# An antibody against a loop-rich site on an Okeania phosphoesterase

This site mixes greasy leucines and a tyrosine with polar side chains, acidic groups and exposed loop backbone. A binder has to cover the nonpolar parts while giving the polar ones partners to replace the water it displaces. The target is a calcineurin-like phosphoesterase domain-containing protein from an unclassified Okeania, possibly just one domain of it.

Target sequence: MRIVMGHLPFYAVAPTKNKMGDVLAKADELITMLEKYNVHLYISGHHHAYFPGYKGNLKLLYSGALGSGPRTLIGSDLSPRNTLTVVDINLEENQSFYTTYDMNTLAVVDPQELPEKITGINGSVLREKEASLKSKIKS

Starting antibody Fv: VH: DVQLQESGPSLVKPSQTLSLTCSVTGDSITYSGSSWIRKFPGNRLEYMGYVFLDGDTGYNPSLKSRISITRDTSKNQYYLDLNSVTTEDTATYYCANGIFKYWGQGTLVTVSA VL: DIVLTQSPATLSVTPGNSVSLSCRASQSVSSYLHWYQQKSHESPRLLIKYASIRESGIPSRFRGRGRGTRFRLSINSVETEDFGMYFCQQQYNKQRTFGGGTKLEIK

The predicted pose of the binder on its target:
């Protein structure tokens, strides 16, 4: 399983970062390249807003701010959240699952509270399907 | 779905340690935290403390010197220990998850000589 | 220490009428304020999370509003099953406190 980490995301998810310079240029070309090399997951930061996104077969995990400067999501009325994401990997099934915690409440973030689609300057990203967003402790 | 259930003694003598267990069914506690809350006579709720998935704890400052909250993921249980109890610790004790969606049924603990 | 002040302490209402319960925080809790109902001999029940989000299975007659220091819980067309205690609770910055509660009773 291949996991890529980068500073900039492909698509904007925070209103104050919805501009060129805060997203990767040529996002579609880069996503196609990552899919060609069988990359499972791209993890990014910079936007300080948790969003479990995808495009095509590529998972796009936006890592939220753990302890400082959280931002809101485009199209959401929820207050900014500091978050921690735990990623569980099942190598046999080539799957990953996210469990994300709000660091104020220490409760699991309900994925249904997040927008289904976020549209920014560089394109749109869809929220991951519900089944991949819940922690599935089957061991 | 998820169920929490408190268990432990219903009567504790002053100066002893109150020890309660919260048993969780329907989900693993490996990736979750729990809190303890108590309700005094007169319907006042008091948050006591939490344990988080990494074992980190946070306690109500008024209890910090005598409270301990722990967990055992192999038994899927959370524990509350409250040392040096007095009659003022008489309350119904609850365990609850993160934003208190799931609560146990509560257990009344009386502290009396 | 964040103190939550609930008012009124007791609210008498005839079924079918609407009510509004108040919760005031001594300092901002952002939207990290939750509302619970507790009936006699029952555990508390989560109604509204994050000030305004209804928990699954909660009737639409319950509505939460507010941000910062002032919050309200509205119940439109109160039903006989709604009588009991109502508590607000905050979870800002790992701190957690409860309000003193409002008793909703039949007039």
């Amino acid at each position: 399983m291949r996991i890529v980490m980068g500073h900039l995301p492909f698509y904007a998810v925070a209103p104050t970062k919805n501009k060129m310079g805060d997203v990767l240029a040529k996002a579609d070309e880069l996503i196609t390249m990552l899919e060609k090399y069988n990359v499972h997951l791209y993890i990014s930061g910079h936007h300080h807003a948790y969003f479990p996104g995808y495009k095509g077969n590529l998972k796009l995990l936006y890592s939220g701010a753990l302890g400082s400067g959280p931002r809101t999501l485009i199209g959401s009325d929820l207050s900014p959240r500091n978050t921690l994401t735990v990623v569980d990997i099942n190598l046999e099934e080539n799957q990953s699952f996210y469990t994300t915690y709000d660091m104020n409440t220490l409760a699991v973030v309900d994925p249904q509270e997040l927008p289904e689609k976020i549209t920014g300057i560089n394109g749109s990203v869809l929220r991951e399907k519900e089944a991949s967003l819940k922690s599935k402790i089957k061991s | 779905d998820v169920q929490l259930q408190e268990s432990g003694p219903s009567l504790v003598k002053p100066s002893q340690t109150l020890s309660l267990t919260c048993s969780v069914t329907g989900d693993s506690i490996t990736y979750s935290g729990s809190s303890w809350i108590r309700k005094f006579p007169g319907n006042r709720l008091e948050y006591m403390g939490y344990v988080f998935l990494d074992g980190d704890t946070g306690y109500n400052p008024s209890l910090k010197s005598r409270i301990s909250i722990t967990r055992d993921t192999s038994k899927n249980q959370y524990y509350l220990d409250l040392n040096s109890v007095t009659t003022e610790d008489t309350a119904t004790y609850y365990c609850a998850n993160g934003i208190f969606k799931y609560w146990g049924q509560g257990t009344l603990v009386t502290v009396s000589a | 220490d964040i103190v939550l002040t609930q008012s009124p302490a007791t609210l008498s209402v005839t079924p079918g009428n609407s009510v509004s319960l108040s919760c005031r925080a001594s300092q901002s809790v952002s939207s990290y304020l939750h509302w619970y109902q507790q009936k006699s001999h029952e555990s508390p029940r989560l109604l509204i999370k994050y000030a305004s989000i209804r928990e699954s299975g909660i009737p639409s007659r319950f509505r939460g509003r507010g941000r910062g220091t002032r919050f309200r819980l509205s119940i439109n067309s109160v039903e006989t099953e709604d009588f009991g205690m109502y508590f607000c609770q905050q979870q800002y910055n790992k701190q957690r406190t409860f309000g003193g509660g409002t008793k909703l009773e039949i007039k």

Every structure here, like every gain, loss or tie, is computed rather than measured. Numbering is sequential along each chain. Antibody residues are marked heavy or light, and each mutant is built on and compared with the template, the best design so far.

1. What does light Ser31→Lys do? It brings a large predicted loss. The CDR-L1 serine hydrogen-bonds to target Ser79, and a long, charged lysine may not fit where that small hydroxyl does. The mutant has no reliable pose in which to check.

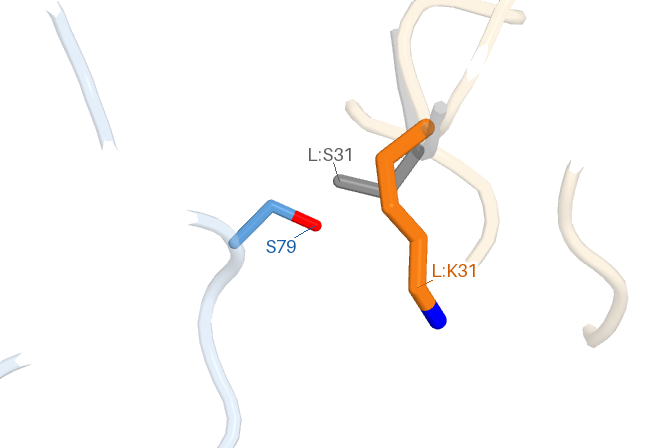
Light Ser31→Lys overlaid on the template's pose near target Ser79, with the old side chain gray, the new one orange and the target blue. Here and below, any dashes link polar atoms that lie close in one sampled model; the text follows the consensus of the predictions, so the two can differ.

2. How does light Tyr32→Asn fare? It is predicted to bind worse. This CDR-L1 tyrosine hydrogen-bonds to target Asp102 and Asn104 and rests against both, as well as Thr105. The new pose is uncertain, but asparagine probably lacks the reach and surface to do both jobs.

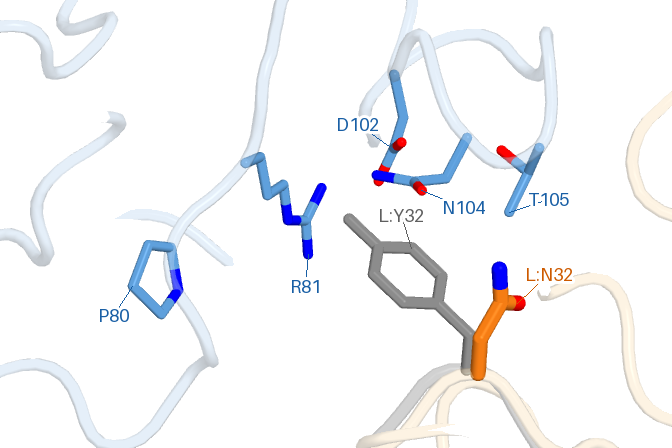
Light Tyr32→Asn overlaid on the template's pose near target Asp102, Asn104 and Thr105.

3. What about heavy Tyr31→Ile, in CDR-H1? The mutant is far inferior by the score. The tyrosine hydrogen-bonds to target Asp88 and, through its backbone, to Tyr101. Isoleucine has neither ring nor hydroxyl, which may matter, though no dependable pose emerges.

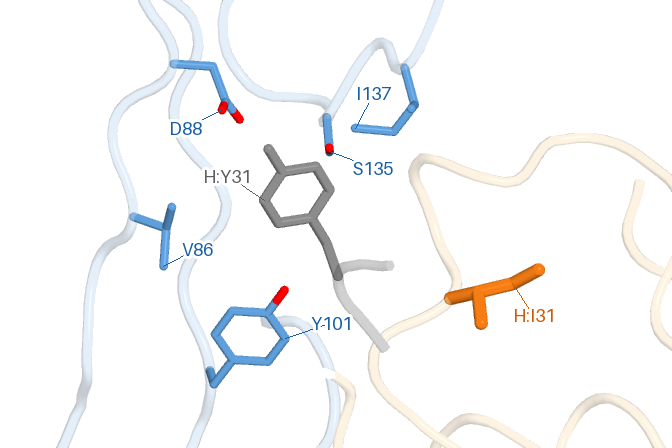
Heavy Tyr31→Ile overlaid on the template's pose near target Asp88 and Tyr101.

4. Does light Lys94→Gln change anything? The score is about level. The CDR-L3 lysine makes a backbone-to-backbone hydrogen bond with target Asn104, while glutamine holds no lasting contact. Neither that bond nor the charge seems decisive in this template.

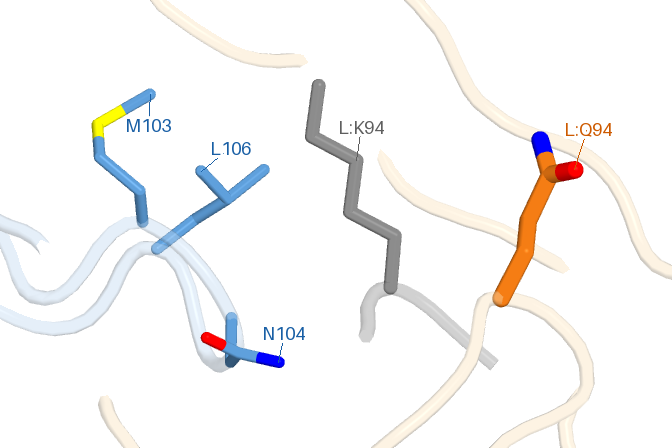
Light Lys94→Gln near target Met103, Asn104 and Leu106.

5. What comes of heavy Gly33→Ala? A large predicted gain follows, and this becomes the template. Glycine makes no stable contact from this CDR-H1 position, whereas alanine's methyl lies against target Leu106. It plausibly fills a small hydrophobic gap and may also stiffen the loop. Heavy Tyr31 gains packing with target Val108, and light Arg96 with Thr105.

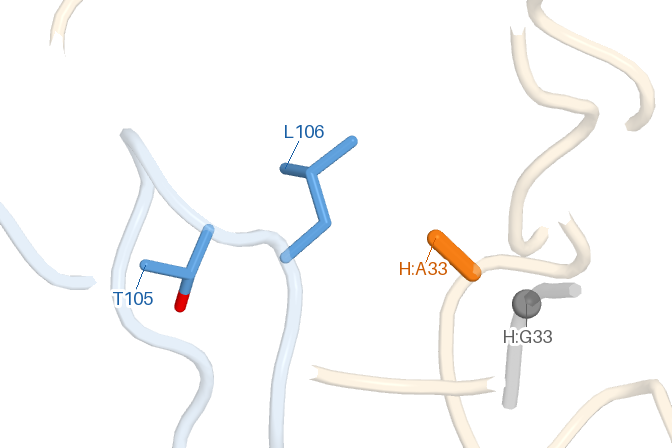
Heavy Gly33→Ala near target Thr105 and Leu106.

6. How does light Glu55→Leu compare? It is a predicted tie, so the template stands. Neither side chain engages the target from this CDR-L2 position. Heavy Tyr31 and Leu53 lose their packing with target Val108 and Tyr101 respectively, at no evident cost.

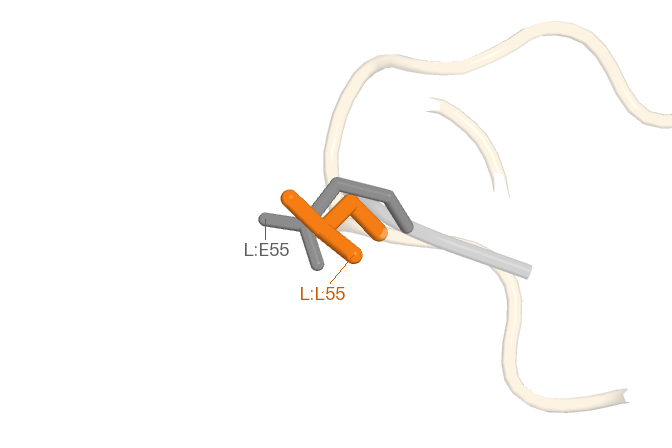
Light Glu55→Leu, with no target residue close enough to draw.

7. And heavy Ser32→Asn? Predicted binding is essentially unchanged, and the substitution is set aside. The CDR-H1 serine only grazes target Tyr101 and Leu106, and asparagine only grazes Val108, so one marginal contact replaces another.

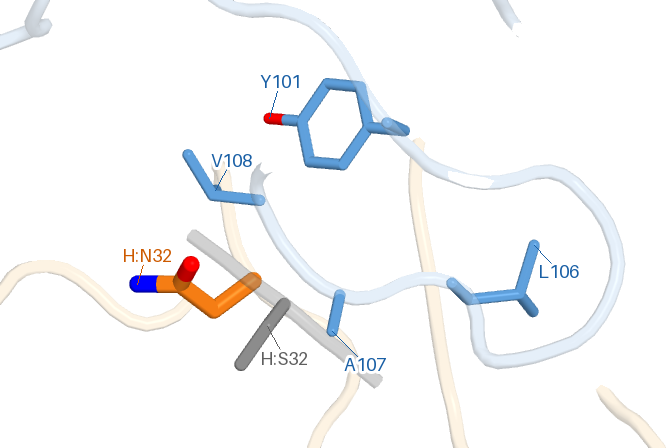
Heavy Ser32→Asn near target Tyr101, Leu106 and Val108.

8. What happens with heavy Ser28→Ala/Tyr31→Trp? The pair is predicted to bind far worse, and its pose is unreliable. Ser28 merely brushes target Ile137, while Tyr31 bonds through its backbone to Tyr101 and lies against Val108. Given the earlier isoleucine result, position 31 is the likelier cause, but the pair does not isolate it.

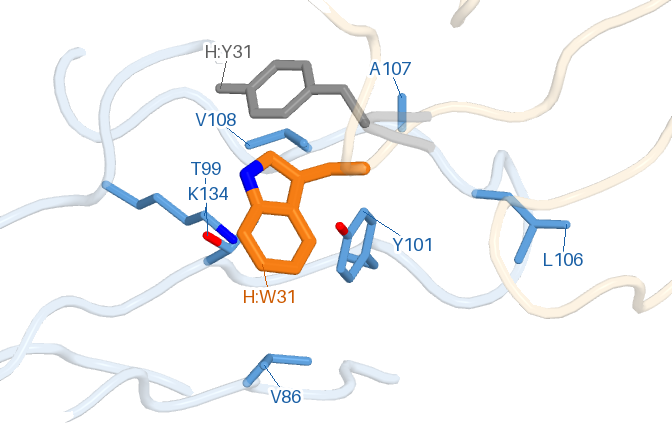
Heavy Tyr31→Trp overlaid on the template's pose near target Tyr101 and Val108.

9. Where does light Ser31→Pro land? It is inferior by the score. Proline touches target Ser79 but no longer hydrogen-bonds to it. Light Ile53 also loses target Leu78 and Glu113, and heavy Ile99 loses Ala107. Together with the lysine result, this suggests a preference for a small hydroxyl here.

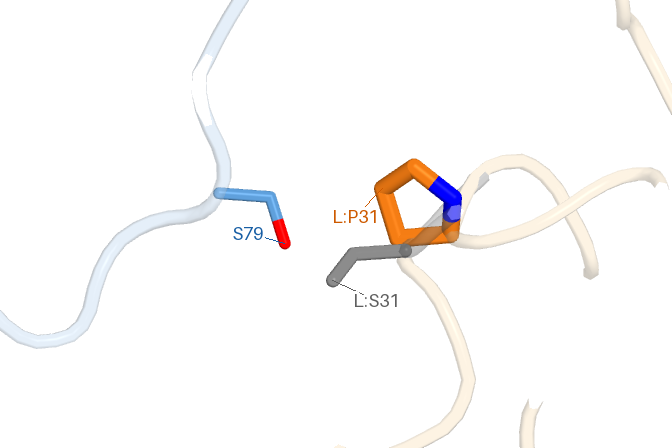
Light Ser31→Pro near target Ser79.

10. What does heavy Ser32→Asn/light Arg96→Tyr yield? The result is a predicted gain, and both substitutions enter the template. In CDR-L3, tyrosine keeps arginine's hydrogen bonds to the backbone of target Asn104 and Thr105, though not its packing on Thr105. Light Lys94 gains a bond to the Met103 backbone and contact with Leu106, while heavy Tyr31 loses Val108. Heavy Asn32 has no persistent contact and was neutral alone, which points to the tyrosine, perhaps as a more rigid hydrogen-bonding partner.

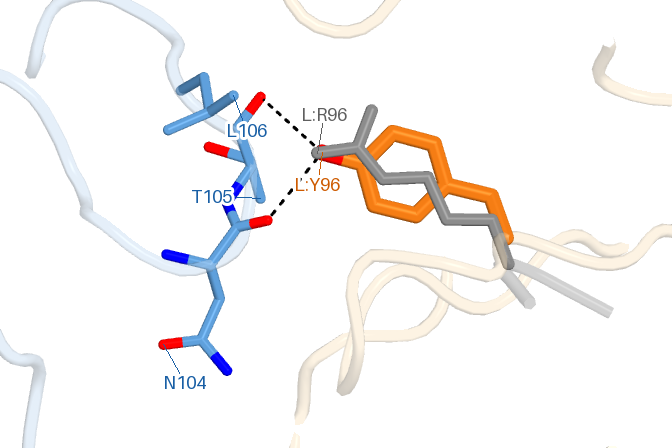
Light Arg96→Tyr near target Asn104, Thr105 and Leu106.

11. What is the effect of light Ser30→Gly? The mutant is superior by the score and becomes the template. Glycine gives up serine's hydrogen bond to target Ser79, but light Ser31 gains backbone-mediated bonds to that residue, and light Tyr50 now meets Leu78. A more flexible CDR-L1 may settle better here, offsetting further lost bonds from light Tyr32 to Asn104 and light Arg67 to Ser79.

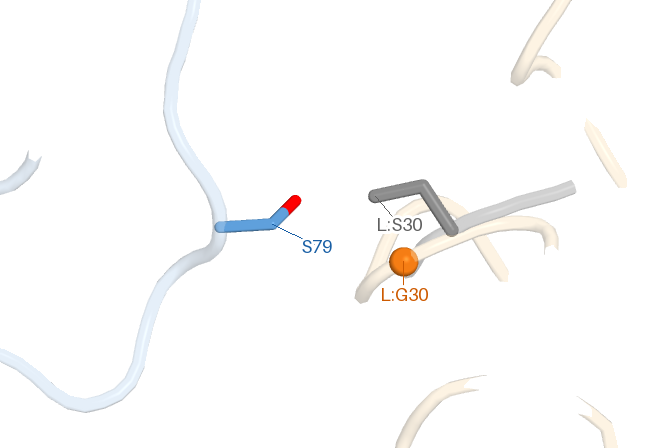
Light Ser30→Gly near target Ser79.

12. Does heavy Tyr102→Thr matter? The prediction hardly moves, and the template stays. Neither residue makes steady contact from this CDR-H3 position. Light Tyr50 loses its packing with target Leu78, apparently without penalty.

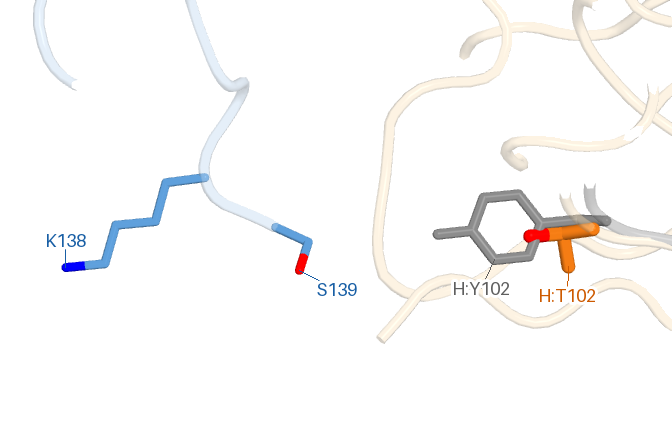
Heavy Tyr102→Thr near target Lys138 and Ser139.

13. How does light Tyr50→Pro/Lys94→Gly turn out? It gives a large predicted loss. The CDR-L2 tyrosine hydrogen-bonds to target Arg81 and Thr105 and packs against Leu78, Thr105 and Glu113; proline keeps only the Leu78 and Glu113 contacts. Glycine drops lysine's hold on Met103 and Leu106 and just skims Asn104. The pose shifts, and the light Lys49 salt bridge to Glu113 breaks, as do bonds to Ser79 and Asn104. Either substitution could be responsible.

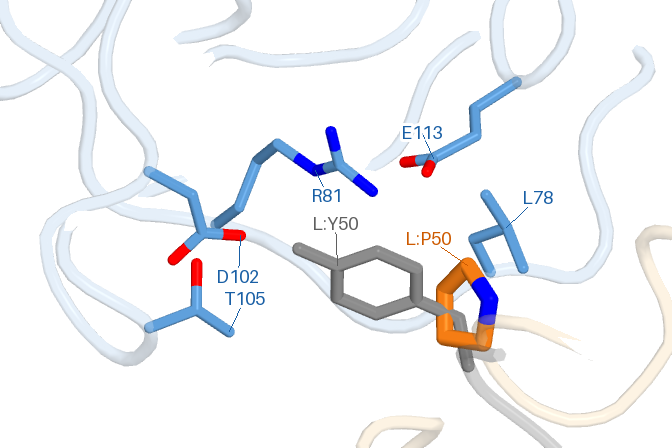
Light Tyr50→Pro near target Leu78, Arg81, Thr105 and Glu113.

14. What follows from light Tyr92→Asn? It ties by the score and is not kept. Both residues hydrogen-bond to target Asn104 through the CDR-L3 backbone, which probably explains why the side chain matters little.

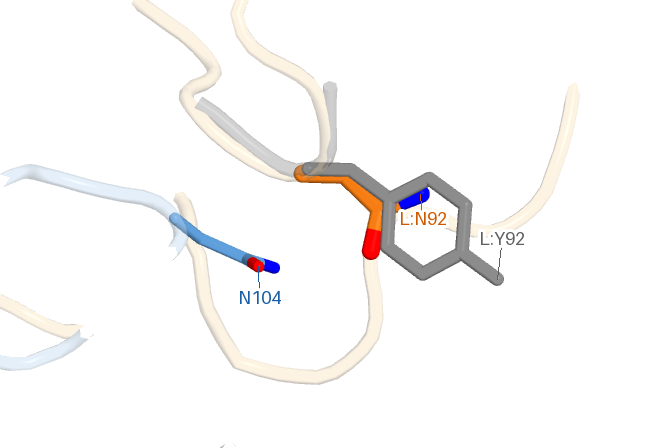
Light Tyr92→Asn near target Asn104.

15. What about heavy Lys101→Arg/light Tyr50→Ile? This mutant is predicted to bind worse. Unlike the lysine, the CDR-H3 arginine reaches the target, forming a salt bridge with Asp110 but also approaching the like-charged Lys134. Isoleucine keeps only Leu78 among the tyrosine's partners, and light Lys49 again loses its bridge to Glu113. New bonds from heavy Asn32 and Ala33 to the target backbone do not compensate. The loss of light Tyr50 is a plausible cause, though never tested alone.

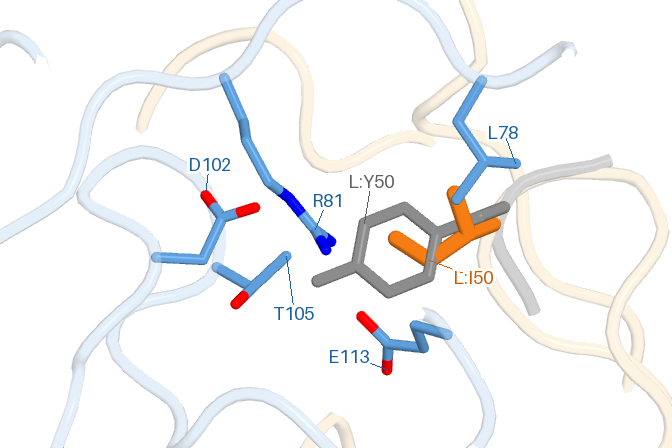
Light Tyr50→Ile near target Leu78, Arg81, Thr105 and Glu113.

16. How does heavy Tyr31→Glu/Phe52→Ile perform? A predicted loss results. Glutamate loses the backbone bond to target Tyr101 and makes only glancing contacts. In CDR-H2, phenylalanine covers target Tyr101 and Leu106, whereas isoleucine scarcely reaches Leu106. Removing two rings probably leaves this patch poorly covered, though their shares cannot be separated.

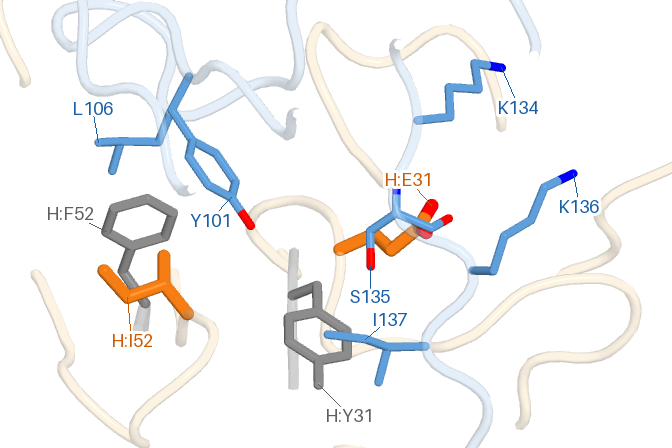
Heavy Tyr31→Glu/Phe52→Ile near target Tyr101, Leu106 and Lys136.

17. What does heavy Ala33→Ile/Phe52→Tyr do? It is inferior by the score. Isoleucine keeps target Leu106 and adds Ala107, tyrosine keeps both of phenylalanine's partners, and heavy Tyr31 and Asn32 pick up Val108. These contacts do not explain the loss. Crowding or an unsatisfied hydroxyl are possibilities.

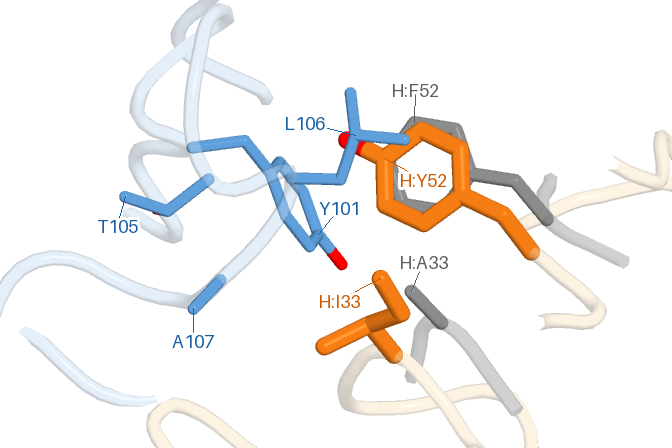
Heavy Ala33→Ile/Phe52→Tyr near target Tyr101, Leu106 and Ala107.

The best design is mutant 11, carrying heavy Ser32→Asn/Gly33→Ala and light Ser30→Gly/Arg96→Tyr. It has a confidently modelled interface and is predicted to bind far better than the starting antibody.

Final sequence: VH: DVQLQESGPSLVKPSQTLSLTCSVTGDSITYNASSWIRKFPGNRLEYMGYVFLDGDTGYNPSLKSRISITRDTSKNQYYLDLNSVTTEDTATYYCANGIFKYWGQGTLVTVSA VL: DIVLTQSPATLSVTPGNSVSLSCRASQSVGSYLHWYQQKSHESPRLLIKYASIRESGIPSRFRGRGRGTRFRLSINSVETEDFGMYFCQQQYNKQYTFGGGTKLEIK

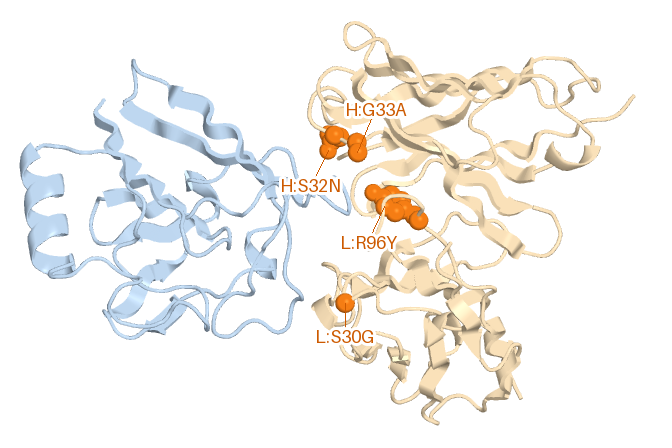
The final complex, with the target pale blue, the antibody pale orange and the side chains that differ from the start as orange spheres.

So what does this target want? The predictions favor close nonpolar cover over target Tyr101 and Leu106, with a small alanine at heavy 33 alongside heavy Tyr50 and Phe52, and tyrosine retained at heavy 31. Around target Asp102, Asn104 and Thr105, they favor tyrosines at light 32, 50 and 96, whose hydroxyls can hydrogen-bond from a rigid ring. Target Ser79 is best met by serine at light 31 with glycine before it, and light Lys49 supplies the positive charge for Asp110 and Glu113.

The predictions argue against lysine or proline at light 31 and against removing the contacting rings, although light Tyr50 and heavy Phe52 were changed only in pairs. Enlarging heavy 33 and 52 together is also disfavored. The substitutions tried at light 55, light 92 and heavy 102, where the side chains do little at the interface, offer no predicted benefit.